# Reading a nanobody interface on a receiver domain

A tyrosine projects from a helix of the target, a response regulator receiver domain-containing protein from Bacteroidota, offering a binder both an aromatic ring and a hydroxyl group.

Target sequence: MKKQIVVVEDNYSIRELIEYILEDYQIEVISFGTAGDFRNAMAGVNPDLYLLDIMLPDGNGVDLCQELKAEPASRETPIIMMSAHFDEGQVECGAEDFIAKPFDIDNLISRIEHQIA

Starting nanobody: EVQLLESGGGEVQPGGSLRLSCAASGFTLSDYNASWYRQAPGKQREWVSTIFDRGLILYAESVKGRFTISRDNAKNTLYLQMSSLRAEDTAVYYCAALKKIKTIAPDGGYLGYDYWGQGTLVTVKP

Predicted structure:
Amino acid sequence: MKKQIVVVEDNYSIRELIEYILEDYQIEVISFGTAGDFRNAMAGVNPDLYLLDIMLPDGNGVDLCQELKAEPASRETPIIMMSAHFDEGQVECGAEDFIAKPFDIDNLISRIEHQIA
Amino acid sequence: EVQLLESGGGEVQPGGSLRLSCAASGFTLSDYNASWYRQAPGKQREWVSTIFDRGLILYAESVKGRFTISRDNAKNTLYLQMSSLRAEDTAVYYCAALKKIKTIAPDGGYLGYDYWGQGTLVTVKP
């Protein structure tokens, strides 16, 4: 019923803020601070979208994107990549969209809604 | 007339405490996300803390555990309780209010504040 998004982002304030904002849009957020924590939990989640930071403390979000696209259960689920640098958004991983930081909240929401409509 | 007016700054010894106040007039502070920023001489303004309109509280890593943000809705006033003060906390402290979060900065701060105060100086003596 409620749309669900997985967020993988190492910055606690960014994770908390995304969850706080998306609550107003009736979107549930499940968030992880590391690639490892996400991998440990990924079999138990089936979100409508993944929002992945490229730079993670224990790995690269591009690898997570490629893993998700390789699995039949998640292959068709949209992925938006987040990057601190514009040039990081040129990495090929099969993601449906990309957003650079700093990002505009209305733009983030629009991109999410475009993917999960 | 909309105004944010900070007070409570002053000189303090290392390890000391101060409580800053920011009185809002001309609008209801609790309808806004309210923040403290600070600017040391020769430095860029840096985000310190935000209390969101629905009660979420976030702190910059450099002040976590030492500073406490709070709001008194009956007095329309934002507070910053500072403890365990260090020389690097010396700065002009500003309060600011933001109705709608528009842009998230990489360091945890925000852009596009609707209102800013004029600042209050905090000096931590050597």

All structures and outcomes here are predicted by computation, not measured at the bench. Numbering runs sequentially along each chain, without an antibody scheme. Target residues are marked as such, and all others belong to the nanobody, whose binding loops are CDR1, CDR2 and CDR3. Each mutant is built on and compared with the baseline, the best design so far.

## p.Leu56Val + p.Thr103Asp

Leu56 in CDR2 rests against target Tyr20, and Thr103 in CDR3 against target Pro102. What follows from shortening the first and charging the second?

The calculation strongly disfavors the pair, and the baseline stays. No reliable binding arrangement emerges, so contacts cannot show which mutation is responsible.

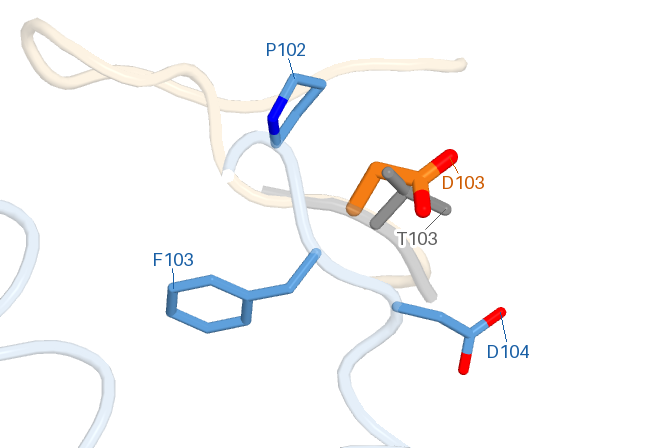
p.Thr103Asp near target Pro102, Phe103 and Asp104, with the old side chain gray, the new one orange and target residues blue. Each close-up shows one of several predicted models, with close polar atoms joined by dashes; a bond that most other predictions lack is treated as absent in the text.

## p.Leu58Phe

Leu58 in CDR2 lies against target Ser13 and Glu16. How does an aromatic ring fare there?

It is heavily disfavored and is dropped. The nanobody cannot be placed with confidence, perhaps because the rigid ring is too bulky beside the helix.

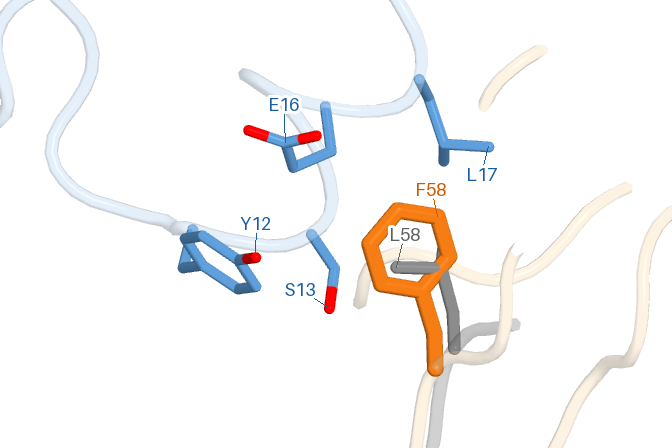
p.Leu58Phe with target Tyr12, Ser13, Glu16 and Leu17.

## p.Lys102Ser + p.Ala105Gly

In CDR3, Lys102 shares a backbone hydrogen bond with target Ile105, while Ala105 grazes target Pro102. What if both shrink?

The calculation is essentially indifferent, so the baseline stands. Ser102 keeps the backbone bond, Gly105 brushes target Ile14 and Pro102, and Ile101 gains contact with target Ile105. The mutations could be individually harmless or could offset each other.

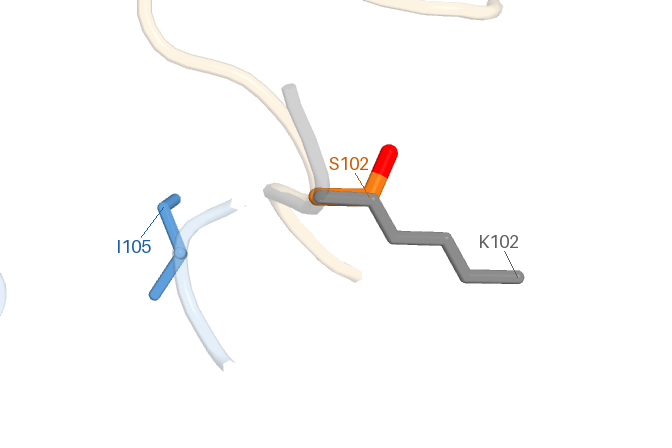
p.Lys102Ser beside target Ile105.

## p.Thr103Tyr

Thr103 leans on target Pro102. What does a much larger side chain do?

This mutant comes out about level and is not kept. Tyr103 lies against target Asp104 instead, and the Pro106 backbone bonds to target Asn11, but Ile101 leaves target Leu17. Gains and losses may cancel.

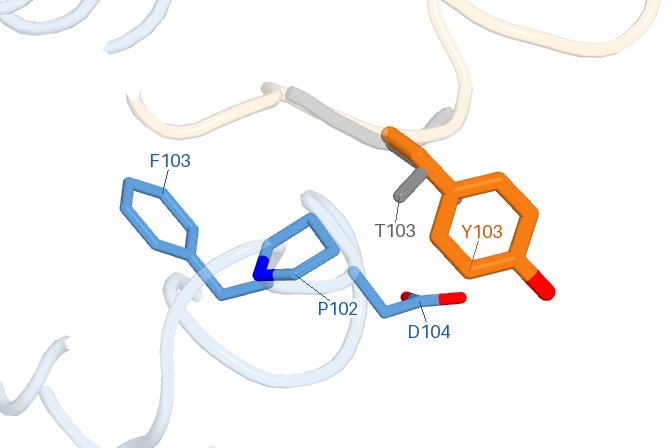
p.Thr103Tyr near target Pro102, Phe103 and Asp104.

## p.Asn33Phe

Asn33 in CDR1 only just reaches target Tyr20. How does phenylalanine compare?

The calculation disfavors it, and Asn33 remains. There is no dependable model of the complex to explain why.

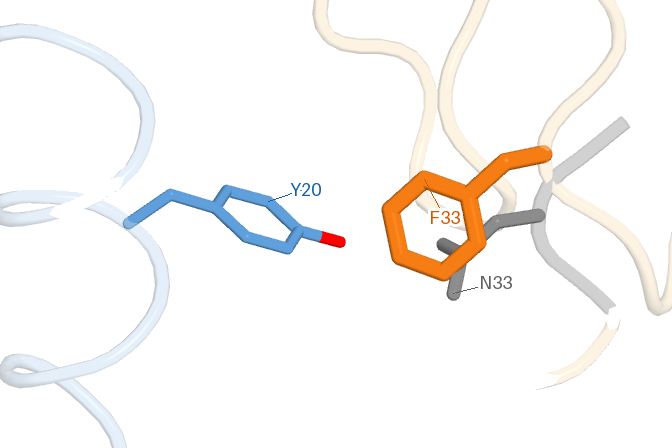
p.Asn33Phe beside target Tyr20.

## p.Phe52Met + p.Asp53Pro

In CDR2, Phe52 contacts target Leu17 and Tyr20, and Asp53 hydrogen-bonds to that tyrosine. What happens with flexible methionine and rigid proline in their places?

The pair is favored and becomes the baseline. Met52 keeps both partners, while Pro53 merely skims the tyrosine. In CDR3, Ile101 meets target Ile105, Ile104 meets target Ile21, and the Pro106 backbone bonds to target Asn11. Better seating of CDR3 may outweigh the lost hydrogen bond, though neither mutation can be credited alone.

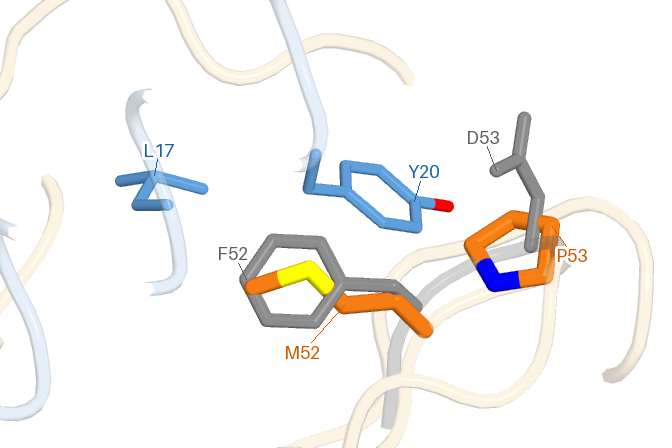
p.Phe52Met + p.Asp53Pro with target Leu17 and Tyr20.

## p.Ile104Leu

Ile104 in CDR3 nestles among target Ile14, Leu17, Ile21, Phe103 and Ile105, bonding backbone to backbone with the phenylalanine. Does moving its side-chain branch matter?

Hardly, by the calculation, and isoleucine stays. Leu104 loses target Ile14 and Ile21 but retains the other contacts and the backbone bond, which apparently suffice.

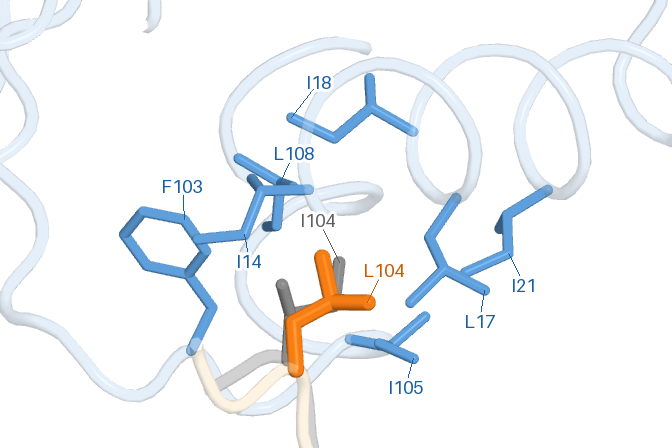
p.Ile104Leu among target Ile14, Leu17, Ile21, Phe103 and Ile105.

## p.Leu56Val + p.Pro106Glu

Leu56 now touches target Glu16 and Tyr20, and Pro106 in CDR3 bonds through its backbone to target Asn11. How do valine and glutamate fare together?

They are strongly disfavored, leaving the baseline unchanged. Val56 keeps only target Tyr20, and Glu106 sits loosely by target Asn11, Ile14, Ala84 and Lys101. Met52 loses target Leu17, while Arg54 loses its salt bridge to target Glu23 and trades a backbone bond to target Tyr20 for another hydrogen bond. Trp47 and Lys64 newly reach target Ser13 and Tyr12, respectively, suggesting that the nanobody shifts at CDR2's expense.

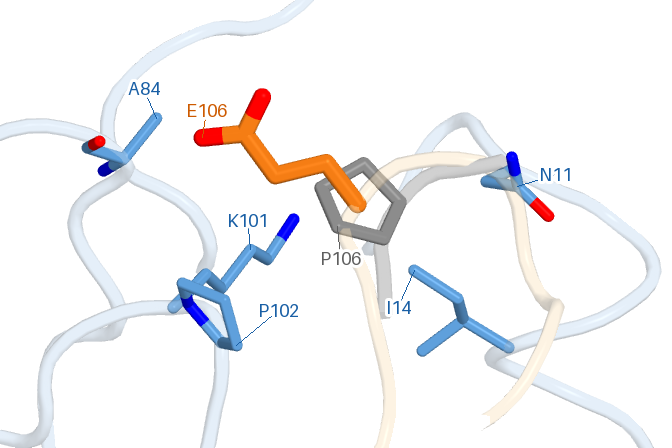
p.Pro106Glu near target Asn11, Ile14, Ala84 and Lys101.

## p.Lys102Ser

Lys102 still holds target Ile105 through its backbone. What does serine do alone on this baseline?

The calculation disfavors it by a wide margin, so lysine stays. The backbone bond survives, but Ile101 loses target Ile105, and Ile104 loses target Ile14 and Ile21. The long side chain may help position the loop, though only in some settings: serine is tolerated alongside Gly105 and the original CDR2.

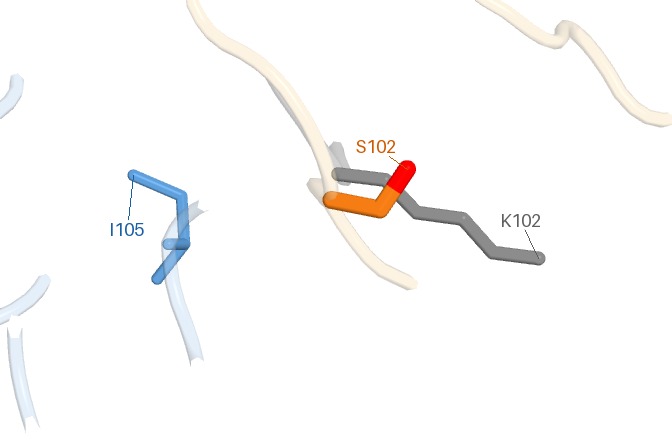
p.Lys102Ser next to target Ile105.

## p.Pro106Glu

Pro106 offers its backbone to target Asn11. What does glutamate do with Leu56 left in place?

It is favored and carried forward. Glu106 keeps the backbone bond, contacts target Ile14 and forms a salt bridge with target Lys101, which plausibly outweighs the like charge of nearby target Glu9. The comparison also implicates Val56 in the result for p.Leu56Val + p.Pro106Glu.

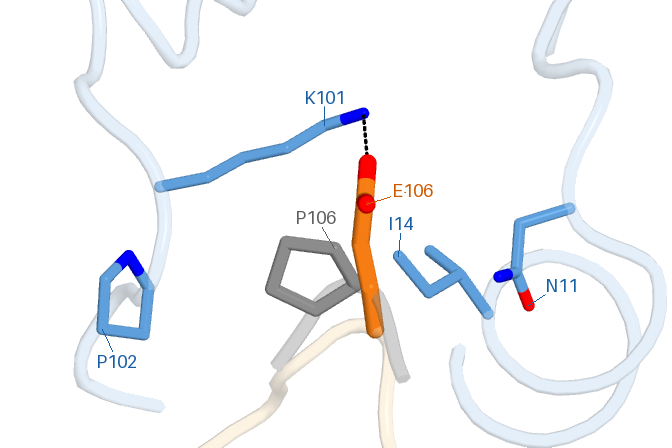
p.Pro106Glu with target Asn11, Ile14, Lys101 and Pro102.

## p.Tyr110Arg

Tyr110 in CDR3 covers target Leu17. How does a positively charged replacement fare?

Arginine is disfavored by the calculation and set aside. It finds no stable target contact, probably because its charged tip is a poor partner for leucine.

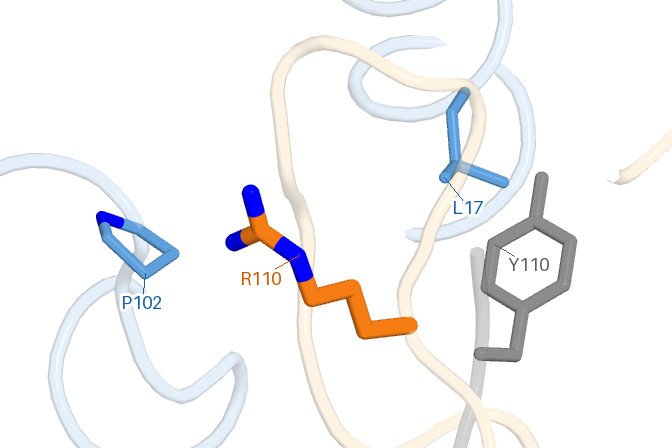
p.Tyr110Arg near target Leu17 and Pro102.

## p.Tyr110Leu

What if the same tyrosine, lying against target Leu17, becomes leucine?

The calculation favors this mutant, making it the baseline. Leu110 retains the contact, and Trp47, Leu58 and Ile101 gain target Ser13, Glu16 and Ile21, respectively. Ile101 releases target Ile105, while Ile104 and Glu106 release target Ile14. A compact nonpolar side chain may let the nanobody settle better along the helix.

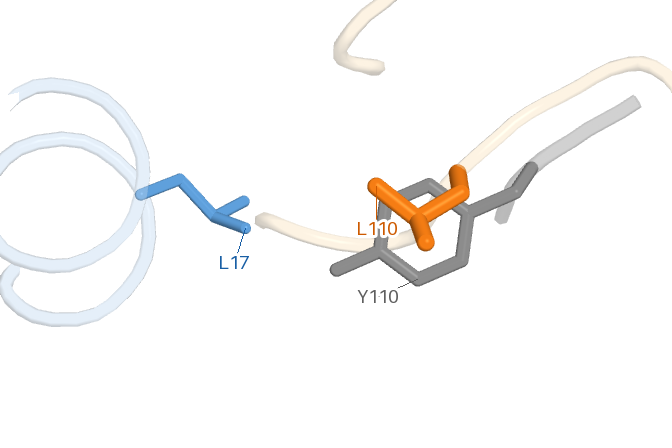
p.Tyr110Leu beside target Leu17.

## p.Ile101Val + p.Leu110Tyr

In CDR3, Ile101 touches target Ile21, and Leu110 touches target Leu17. What comes of trimming the first and restoring tyrosine at the second?

The combination is sharply disfavored and discarded. Val101 contacts target Ile105 instead, and Tyr110 keeps target Leu17. Tyr59 gains a backbone bond to target Ser13, but Arg54 loses one to target Tyr20, and Leu56 leaves target Glu16. Undoing the favored leucine probably explains part of the cost, and valine may add to it.

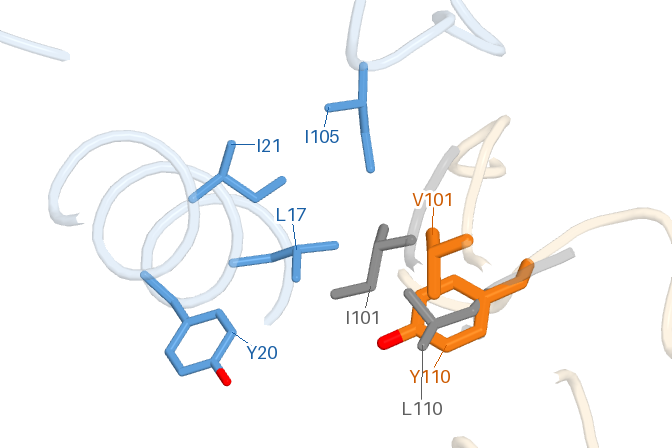
p.Ile101Val + p.Leu110Tyr among target Leu17, Tyr20, Ile21 and Ile105.

## p.Met52Phe + p.Lys102Arg

Met52 spans target Leu17 and Tyr20, and the Lys102 backbone bonds to target Ile105. How do phenylalanine and arginine compare?

The calculation shows no clear preference, and the baseline holds. The same contacts persist, suggesting that these chemically similar replacements do the same jobs.

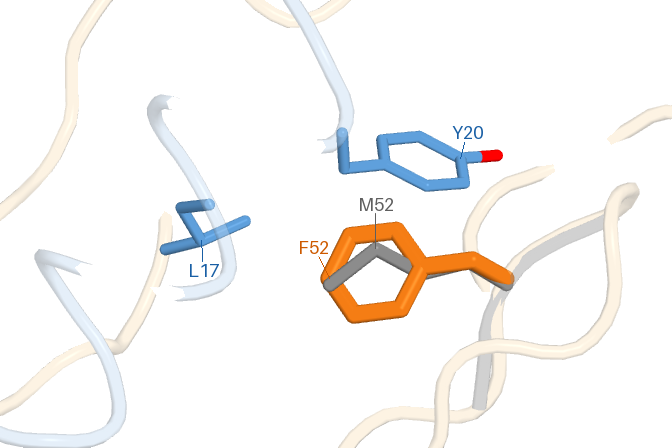
p.Met52Phe with target Leu17 and Tyr20.

## p.Thr103Asn

Thr103 still sits against target Pro102. What does another neutral polar residue change?

The mutant is neither favored nor disfavored, so threonine remains. Asn103 only brushes target Phe103, Asp104 and Ile105, hinting that the proline contact contributes little.

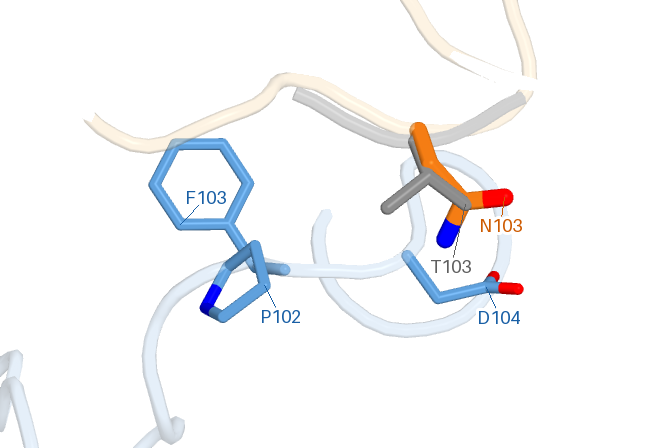
p.Thr103Asn near target Pro102, Phe103 and Asp104.

## The resulting design

The best design carries p.Phe52Met + p.Asp53Pro + p.Pro106Glu + p.Tyr110Leu. The calculation strongly favors it over the start, with moderate confidence in its predicted interface.

Final sequence: EVQLLESGGGEVQPGGSLRLSCAASGFTLSDYNASWYRQAPGKQREWVSTIMPRGLILYAESVKGRFTISRDNAKNTLYLQMSSLRAEDTAVYYCAALKKIKTIAEDGGLLGYDYWGQGTLVTVKP

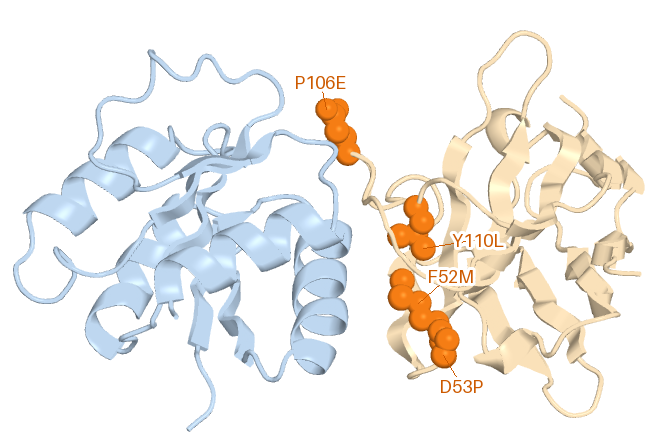
The whole final complex, with the target pale blue, the nanobody pale orange and side chains that differ from the start as orange spheres.

## What this target wants

The predictions favor nonpolar cover for target Leu17, Tyr20 and Ile21. Methionine or phenylalanine at nanobody position 52, isoleucine at 101, isoleucine or leucine at 104, and leucines at 56, 58 and 110 supply it. Pro53 is favored together with Met52.

Polar contacts frame this patch. Arg54 hydrogen-bonds to target Tyr20 and pairs with target Glu23 and Asp24, while the backbones of positions 102 and 104 bond to target Ile105 and Phe103. A long basic residue is the safer choice at 102. Glutamate is favored at 106, near target Lys101, although the final model shows contact there without the salt bridge. Position 103 accepts threonine, tyrosine or asparagine.

The predictions argue against phenylalanine at 33 or 58, valine at 56, arginine at 110 and serine alone at 102. Asp103 and Val101 also warrant caution, though each appears only within a disfavored pair.